Scientist: The target is an HD domain-containing protein from Chloroflexota. Our binder, a nanobody, sits against a site made of helices and loops.

Target sequence: MPKSNKKSSNKKKPWRKTVKKAMKKATEAEAEQRFGTADPLFNYRWEHVTAVVTLALKLAELTGADAEVVEAAAWLHDVRKDTAANHAREGAKAAHEILPTTDFPKKKIGHVAKVIRSHQGLWRKKPLKDLEAQVLWDADKLAKIGLTSLFHFMPLIVMQGNGRTTPSLIENARSNNKWLPKTVSSMHTEPAKKAAKKRLKRFNKLLKNLEAELQGEDLLD

Starting nanobody: EVQLLESGGGEVQPGGSLRLSCAASGFDVSISELSWYRQAPGKQREWVSHIELGDITYYAESVKGRFTISRDNAKNTLYLQMSSLRAEDTAVYYCARYTFEDDEEETVWGQGTLVTVKP

The predicted pose of the binder on its target:
């Protein structure tokens, strides 16, 4: 049998279903560690990864990147978040462990692992050269910019016991301006550069409007 | 220059609490990846807790539910709130800063602060 002893046939598992399942399980383990349950009120990791996959596939279409490499890398990029600072390196190892059990093209597995290995950090000074690595980087960082990031981070902050009032949630979000401009400057692809600038502007405008509403300043217009 | 300075260690009875501090200079705590480690006499240094962007926190199984990592960005300081302390928590505690820039990894360590949980 050229593959897994778990099947009587020689057919390999569908790769997309397999990587999605692996990532979902990883998000449940993370939630158990952090919140004492595999079923948290808001699964930040799952929401983040699914957003990254959507953005990465759109960027792959716009840039001509290999959509198969990009999608597999996007699904798996945070699969080893349990290893904290090592998560990109361990995620690359996980790609080498998971993808061979599937119908994913074996010749592309090394590329997926390289793409995952390169995604760590909030910003870069030295651009990535590999197009698929650029696409995953851009998608991952775009997911942390703009209005989407508010909906991902605010429930997480509350669940961690840190966001006890609306003003504190807004201030927490505003503090992201310490790093967001650097992340915007770290985009590689032209569509991502444009989108990141727009997302940062919308983010800051929304925060200003929220503060004005809390103070009733919009009553004075 | 990057520096990390731990404080707040001391002697405590079993079941007691301590808060460790790690004053940082030369970098911004609020956008950094930071950890606590500990080293008991005659043992290897072991990871305790980690905090990253968005105050996403991680804990070793041995301390989960008893220790809380946090940071005060205005004071540029990392904390470890320890409760329900046990004899096996006796160790020198270190804070550490990771950088991962352009695929290069670097770790900067503090000098440590001793925690002793009395028998």
């Amino acid at each position: 049998m050229p593959k897994s002893n778990k099947k009587s046939s020689n057919k390999k598992k569908p790769w997309r279903k397999t990587v999605k399942k692996a990532m979902k399980k990883a998000t449940e383990a993370e939630a158990e560690q952090r919140f004492g349950t595999a079923d948290p009120l808001f699964n930040y990791r799952w929401e983040h990864v699914t957003a990254v996959v959507t953005l990465a596939l759109k960027l792959a279409e716009l840039t001509g990147a290999d959509a198969e490499v990009v999608e597999a890398a996007a699904w798996l990029h945070d699969v080893r978040k349990d290893t904290a600072a090592n998560h990109a390196r361990e995620g690359a190892k996980a790609a080498h462990e998971i993808l061979p059990t599937t119908d994913f093209p074996k010749k592309k597995i090394g590329h997926v692992a390289k793409v995952i290995r390169s995604h760590q950090g909030l910003w870069r000074k030295k651009p990535l050269k590999d197009l698929e690595a650029q696409v995953l980087w851009d998608a991952d960082k775009l997911a942390k910019i703009g209005l989407t990031s508010l909906f991902h981070f605010m429930p997480l902050i509350v669940m961690q016991g840190n966001g006890r009032t609306t003003p504190s949630l807004i201030e927490n979000a505003r503090s992201n301006n310490k790093w967001l401009p650097k992340t915007v400057s770290s985009m590689h692809t032209e569509p991502a550069k444009k989108a990141a600038k727009k997302r940062l502007k919308r983010f800051n405008k929304l925060l200003k409007n929220l503060e004005a509403e809390l103070q009733g300043e919009d009553l004075l217009d | 220059e990057v520096q990390l300075l731990e404080s707040g260690g001391g002697e405590v009875q079993p079941g007691g609490s301590l808060r460790l501090s790690c004053a940082a200079s030369g970098f911004d705590v609020s956008i950094s990846e930071l950890s606590w480690y500990r080293q008991a006499p005659g043992k290897q240094r072991e990871w305790v807790s980690h905090i990253e962007l968005g105050d996403i926190t991680y804990y070793a199984e041995s301390v989960k539910g008893r220790f809380t990592i946090s940071r005060d960005n205005a004071k540029n300081t990392l904390y470890l709130q320890m409760s329900s302390l046990r004899a096996e928590d006796t160790a020198v505690y270190y804070c550490a800063r990771y950088t991962f820039e352009d695929d290069e990894e670097e770790t900067v360590w503090g000098q440590g602060t001793l925690v002793t949980v009395k028998p």

Colleague: All structures and binding changes here are computed, not measured. Numbering runs sequentially along each chain, without an antibody scheme. Each step modifies the best design so far, the template.

Scientist: In what direction, if any, would Asp28→Tyr with Asp55→Asn move binding? In CDR1, Asp28 forms a salt bridge with target Lys178; in CDR2, Asp55's backbone hydrogen-bonds to target Gln160.

Colleague: Downward, by prediction, so the template stays. No reliable pose emerges to explain why, and neither substitution can be blamed alone.

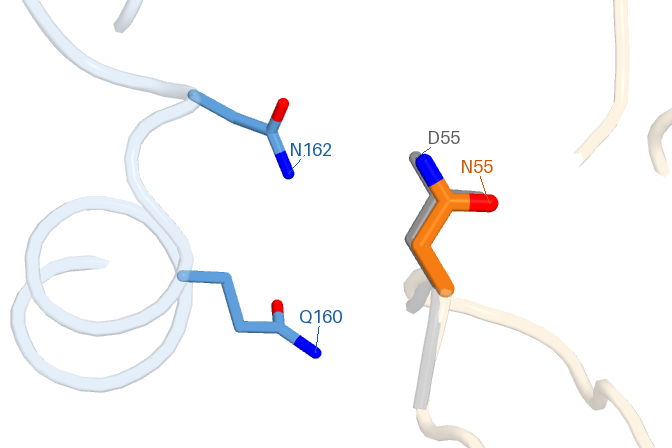
Asp55→Asn near target Gln160 and Asn162, with the old side chain gray, the new one orange and target residues blue. Each close-up shows one of several predicted models, with close polar atoms joined by dashes; only those that persist from model to model count as bonds in the text.

Scientist: CDR1's Ser30 hydrogen-bonds to target Lys178. Should Ser30→Glu go into affinity maturation?

Colleague: Optional; predicted binding seems unaffected. Glutamate forms a salt bridge with that lysine, perhaps worth no more than the hydrogen bond it replaces. Serine stays.

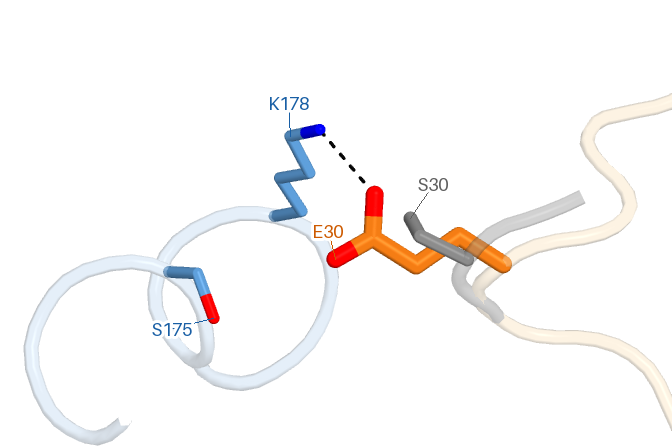
Ser30→Glu beside target Ser175 and Lys178.

Scientist: Is the shorter Ser30→Asp, facing the same lysine, a gain-of-binding variant?

Colleague: No, it is modelled as neutral and left out. Aspartate pairs with target Lys178 while binder Asp28 loses that bridge, suggesting a simple trade.

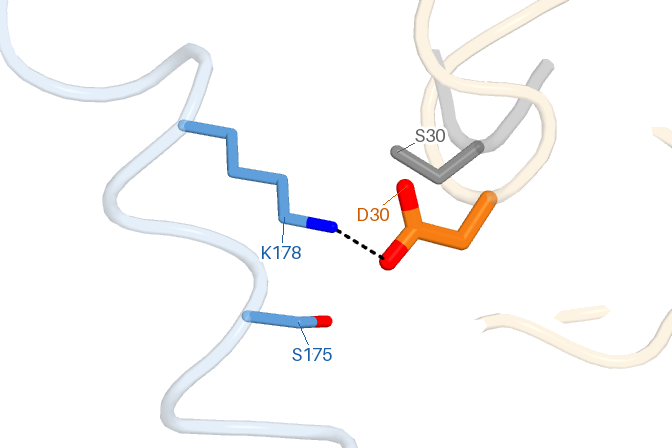
Ser30→Asp beside target Ser175 and Lys178.

Scientist: CDR2's Ile56 rests against target Arg34 and Leu156. Would Ile56→Trp bind less well than the template?

Colleague: No, about as well in the predictions. Tryptophan also reaches target Glu30, Phe35 and Tyr44, but the extra contact brings no evident benefit, so it isn't kept.

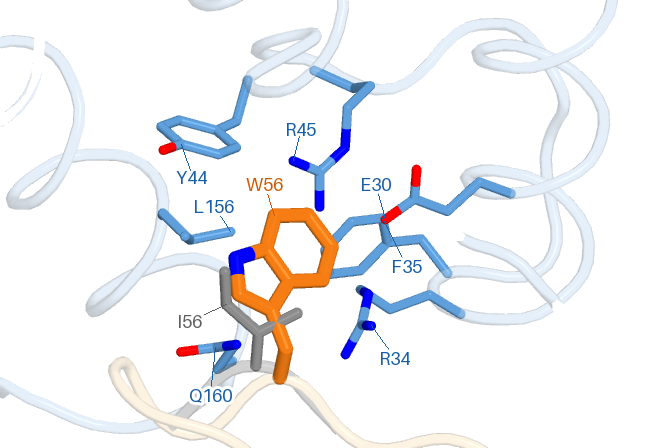
Ile56→Trp among target Glu30, Arg34, Phe35, Tyr44 and Leu156.

Scientist: CDR2's Gly54 only grazes target Gln160. Which way, if any, would Gly54→Phe move binding?

Colleague: Upward, as computed, and it joins the template. The ring meets target Phe153 and Trp179, while the backbone hydrogen-bonds to Gln160. It probably covers aromatic surface that glycine leaves bare.

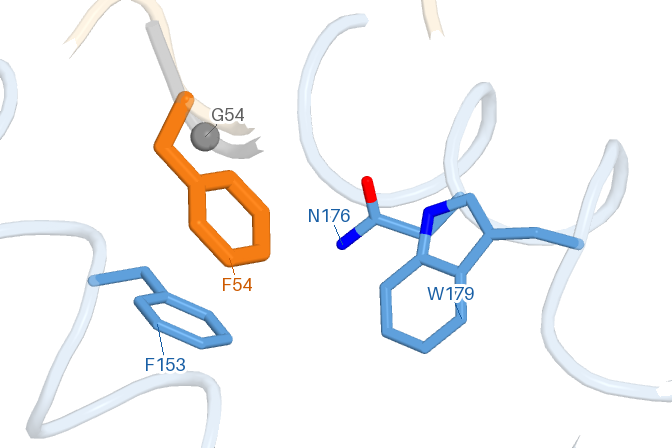
Gly54→Phe with target Phe153, Asn176 and Trp179.

Scientist: Binder Ile56 now touches target Arg34, Tyr44 and Leu156. Does Ile56→Leu belong in the maturation round?

Colleague: Yes; it seems to boost predicted binding and is carried forward. Leucine has the same partners, and binder Ile31 loses contact with target Trp123, so the contacts don't explain the gain. Leucine's branching may fit better.

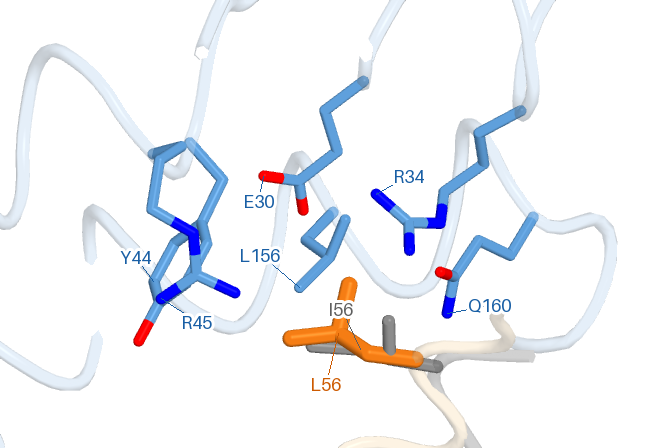
Ile56→Leu among target Arg34, Tyr44 and Leu156.

Scientist: CDR3's Phe100 lies against target Gln120. Should Phe100→Tyr count as a gain in binding?

Colleague: No, the prediction is neutral, so phenylalanine stays. Tyrosine hydrogen-bonds to target Gln120 and the Ala85 backbone, and touches Gly121. Those bonds may merely repay the cost of taking its hydroxyl out of water.

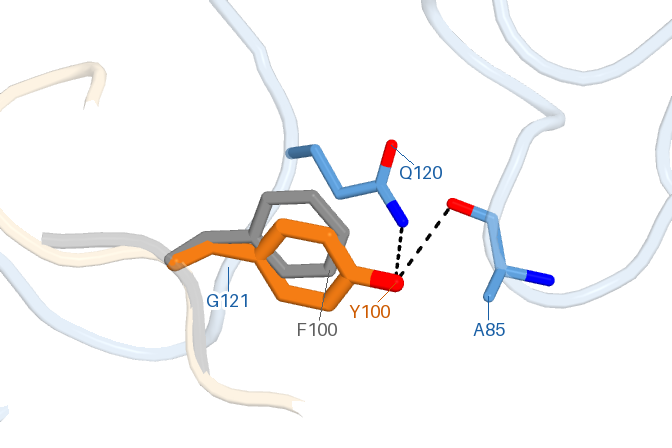
Phe100→Tyr with target Ala85, Gln120 and Gly121.

Scientist: Binder Ser30 still hydrogen-bonds to target Lys178. Would Ser30→Glu bind less well than the current template?

Colleague: No, it is expected to bind about as well. It bridges to target Lys178 and hydrogen-bonds to Ser175, but water probably competes for both. The template is unchanged.

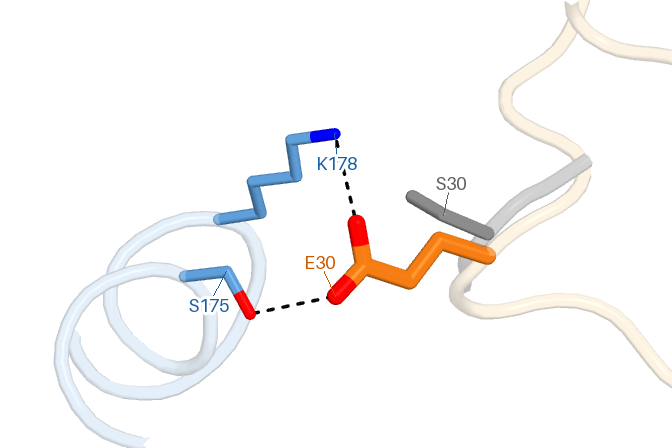
Ser30→Glu near target Ser175 and Lys178.

Scientist: CDR2's Glu52 forms salt bridges with target Arg45 and Lys81. Where would Glu52→Asp take binding?

Colleague: Sharply downward in the model, so glutamate stays. Aspartate holds no stable target contact, and binder Leu53 and Tyr58 lose their links to target Trp179 and Arg45, respectively. The charge is the same, but the side chain is probably too short.

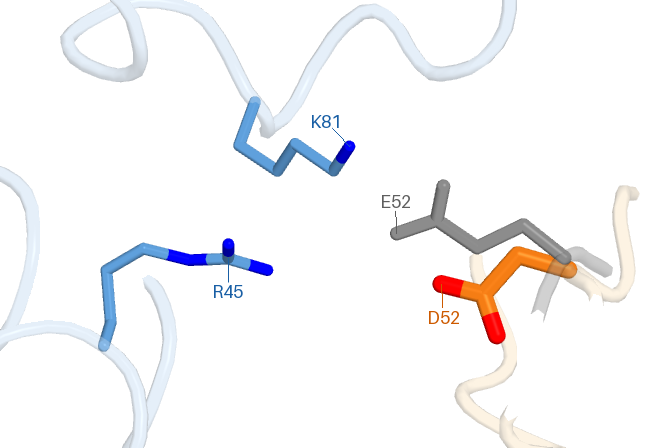
Glu52→Asp with target Arg45 and Lys81.

Scientist: Should Glu52→Gln, facing that same basic pair, go into maturation?

Colleague: No; it seems to undermine predicted binding. Glutamine hydrogen-bonds to target Lys81 but cannot form salt bridges. Together, these two steps suggest that both reach and charge matter.

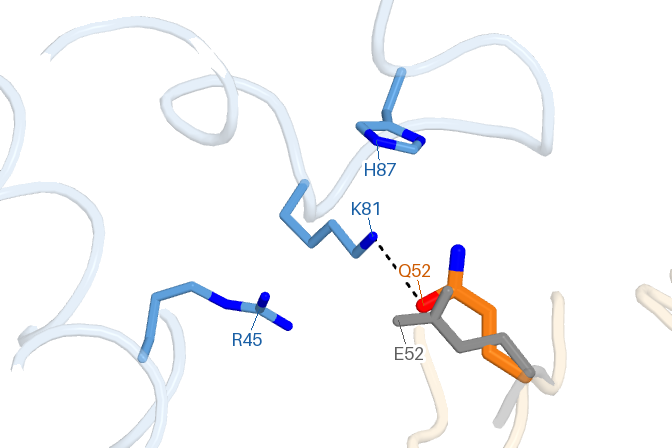
Glu52→Gln with target Arg45, Lys81 and His87.

Scientist: CDR3's Asp102 touches target Lys126 and hydrogen-bonds to its backbone. Is Asp102→Thr a gain-of-binding variant?

Colleague: Yes, it is predicted to gain binding and becomes the template. Threonine still touches target Lys126, and its backbone hydrogen-bonds to Arg124. Binder Ile31 regains target Trp123, though binder Glu52 loses its Arg45 bridge. The loop may settle better, but the cause is unclear.

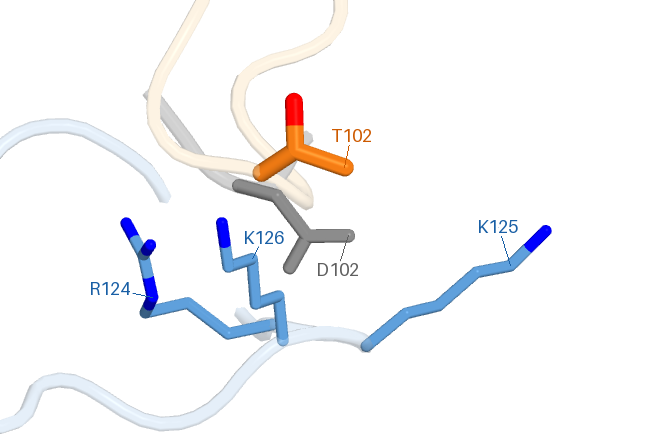
Asp102→Thr beside target Arg124, Lys125 and Lys126.

Scientist: Binder Leu56 sits against target Arg34 and Leu156. Would Leu56→Asp bind less well than the template?

Colleague: Yes, far less well by prediction, so leucine stays. Aspartate forms salt bridges with target Arg34 and Arg45 but gives up Leu156. Since isoleucine and tryptophan are tolerated too, this position likely needs nonpolar bulk.

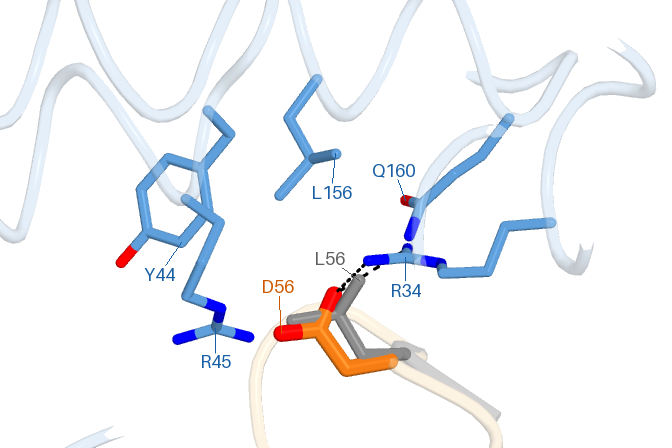
Leu56→Asp among target Arg34, Arg45 and Leu156.

Scientist: CDR1's Ile31 contacts target Trp123, Lys178 and Trp179, while CDR3's Glu105 just brushes target Arg89. How would Ile31→Phe with Glu105→Pro move binding?

Colleague: Upward in the predictions, and both enter the template. Phenylalanine keeps the same partners, proline makes no lasting target contact, and binder Glu52 recovers its bridge to target Arg45. The ring may suit the tryptophans, or proline may stiffen its loop; this step cannot separate them.

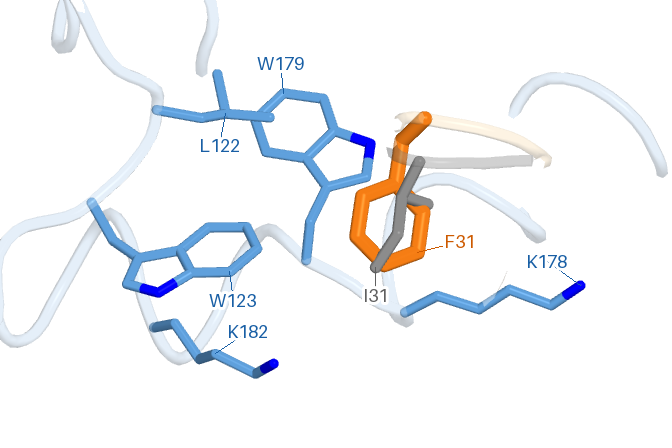
Ile31→Phe among target Trp123, Lys178 and Trp179.

Scientist: Should Phe31→Glu with Asp103→Tyr go into maturation? Binder Phe31 meets those tryptophans and the lysine, and CDR3's Asp103 forms a salt bridge with target Arg124.

Colleague: No; predicted binding falls steeply. Glutamate pairs with target Lys182 but leaves both tryptophans, while tyrosine touches target Leu128 and forfeits the Arg124 bridge. Either loss, or both, could be responsible.

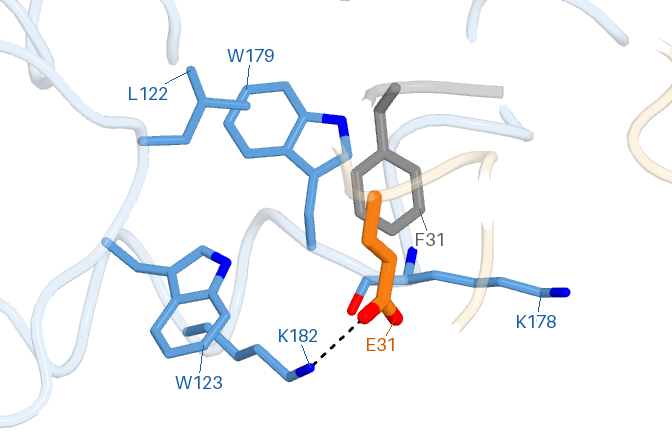
Phe31→Glu with target Trp123, Lys178, Trp179 and Lys182.

Scientist: Binder Phe100 now contacts target Ala85, Gln120 and Gly121. Is Phe100→Tyr a gain on this template?

Colleague: No, computed binding is neutral again. The hydrogen bonds to target Gln120 and the Ala85 backbone return, apparently without net benefit, so phenylalanine remains.

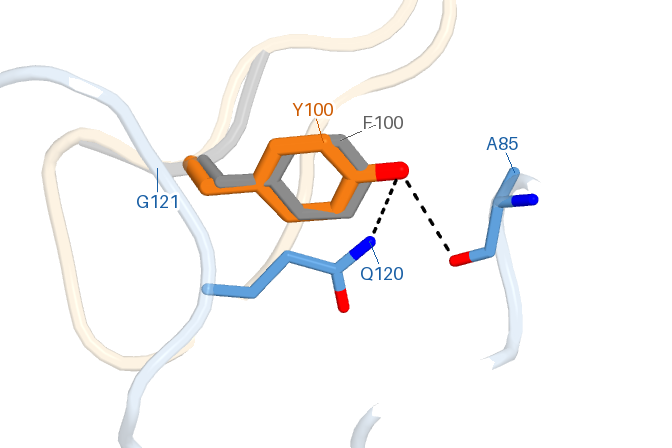
Phe100→Tyr beside target Ala85, Gln120 and Gly121.

Scientist: Which design ranks highest overall?

Colleague: The one carrying Ile31→Phe, Gly54→Phe, Ile56→Leu, Asp102→Thr and Glu105→Pro. It is predicted to bind far better than the start, with a confidently modelled interface.

Its sequence: EVQLLESGGGEVQPGGSLRLSCAASGFDVSFSELSWYRQAPGKQREWVSHIELFDLTYYAESVKGRFTISRDNAKNTLYLQMSSLRAEDTAVYYCARYTFETDEPETVWGQGTLVTVKP

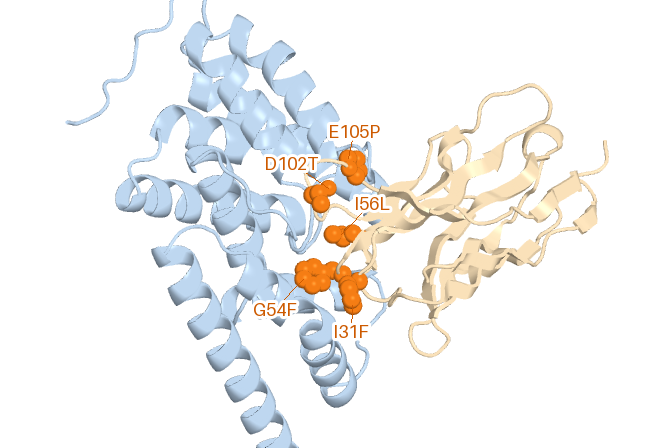
The final complex, with the target pale blue, the binder pale orange and side chains that differ from the start as orange spheres.

Scientist: So what does this target want from a binder?

Colleague: The predictions favor a nonpolar core beside a well-placed charge. In CDR2, that means an aromatic ring at 54 against target Phe153 and Trp179, leucine at 56 against target Tyr44 and Leu156, and glutamate at 52 reaching target Arg45 and Lys81. In CDR3, they prefer threonine to aspartate at 102. Binder Phe31, Pro105 and the salt-bridging Asp28 and Asp103 also look worth keeping, though only paired substitutions support them.

They argue against shortening or neutralizing binder Glu52, and against trading nonpolar contact for salt bridges, even with basic target residues nearby. Extra polar bonds at binder positions 30 and 100 bring no predicted gain.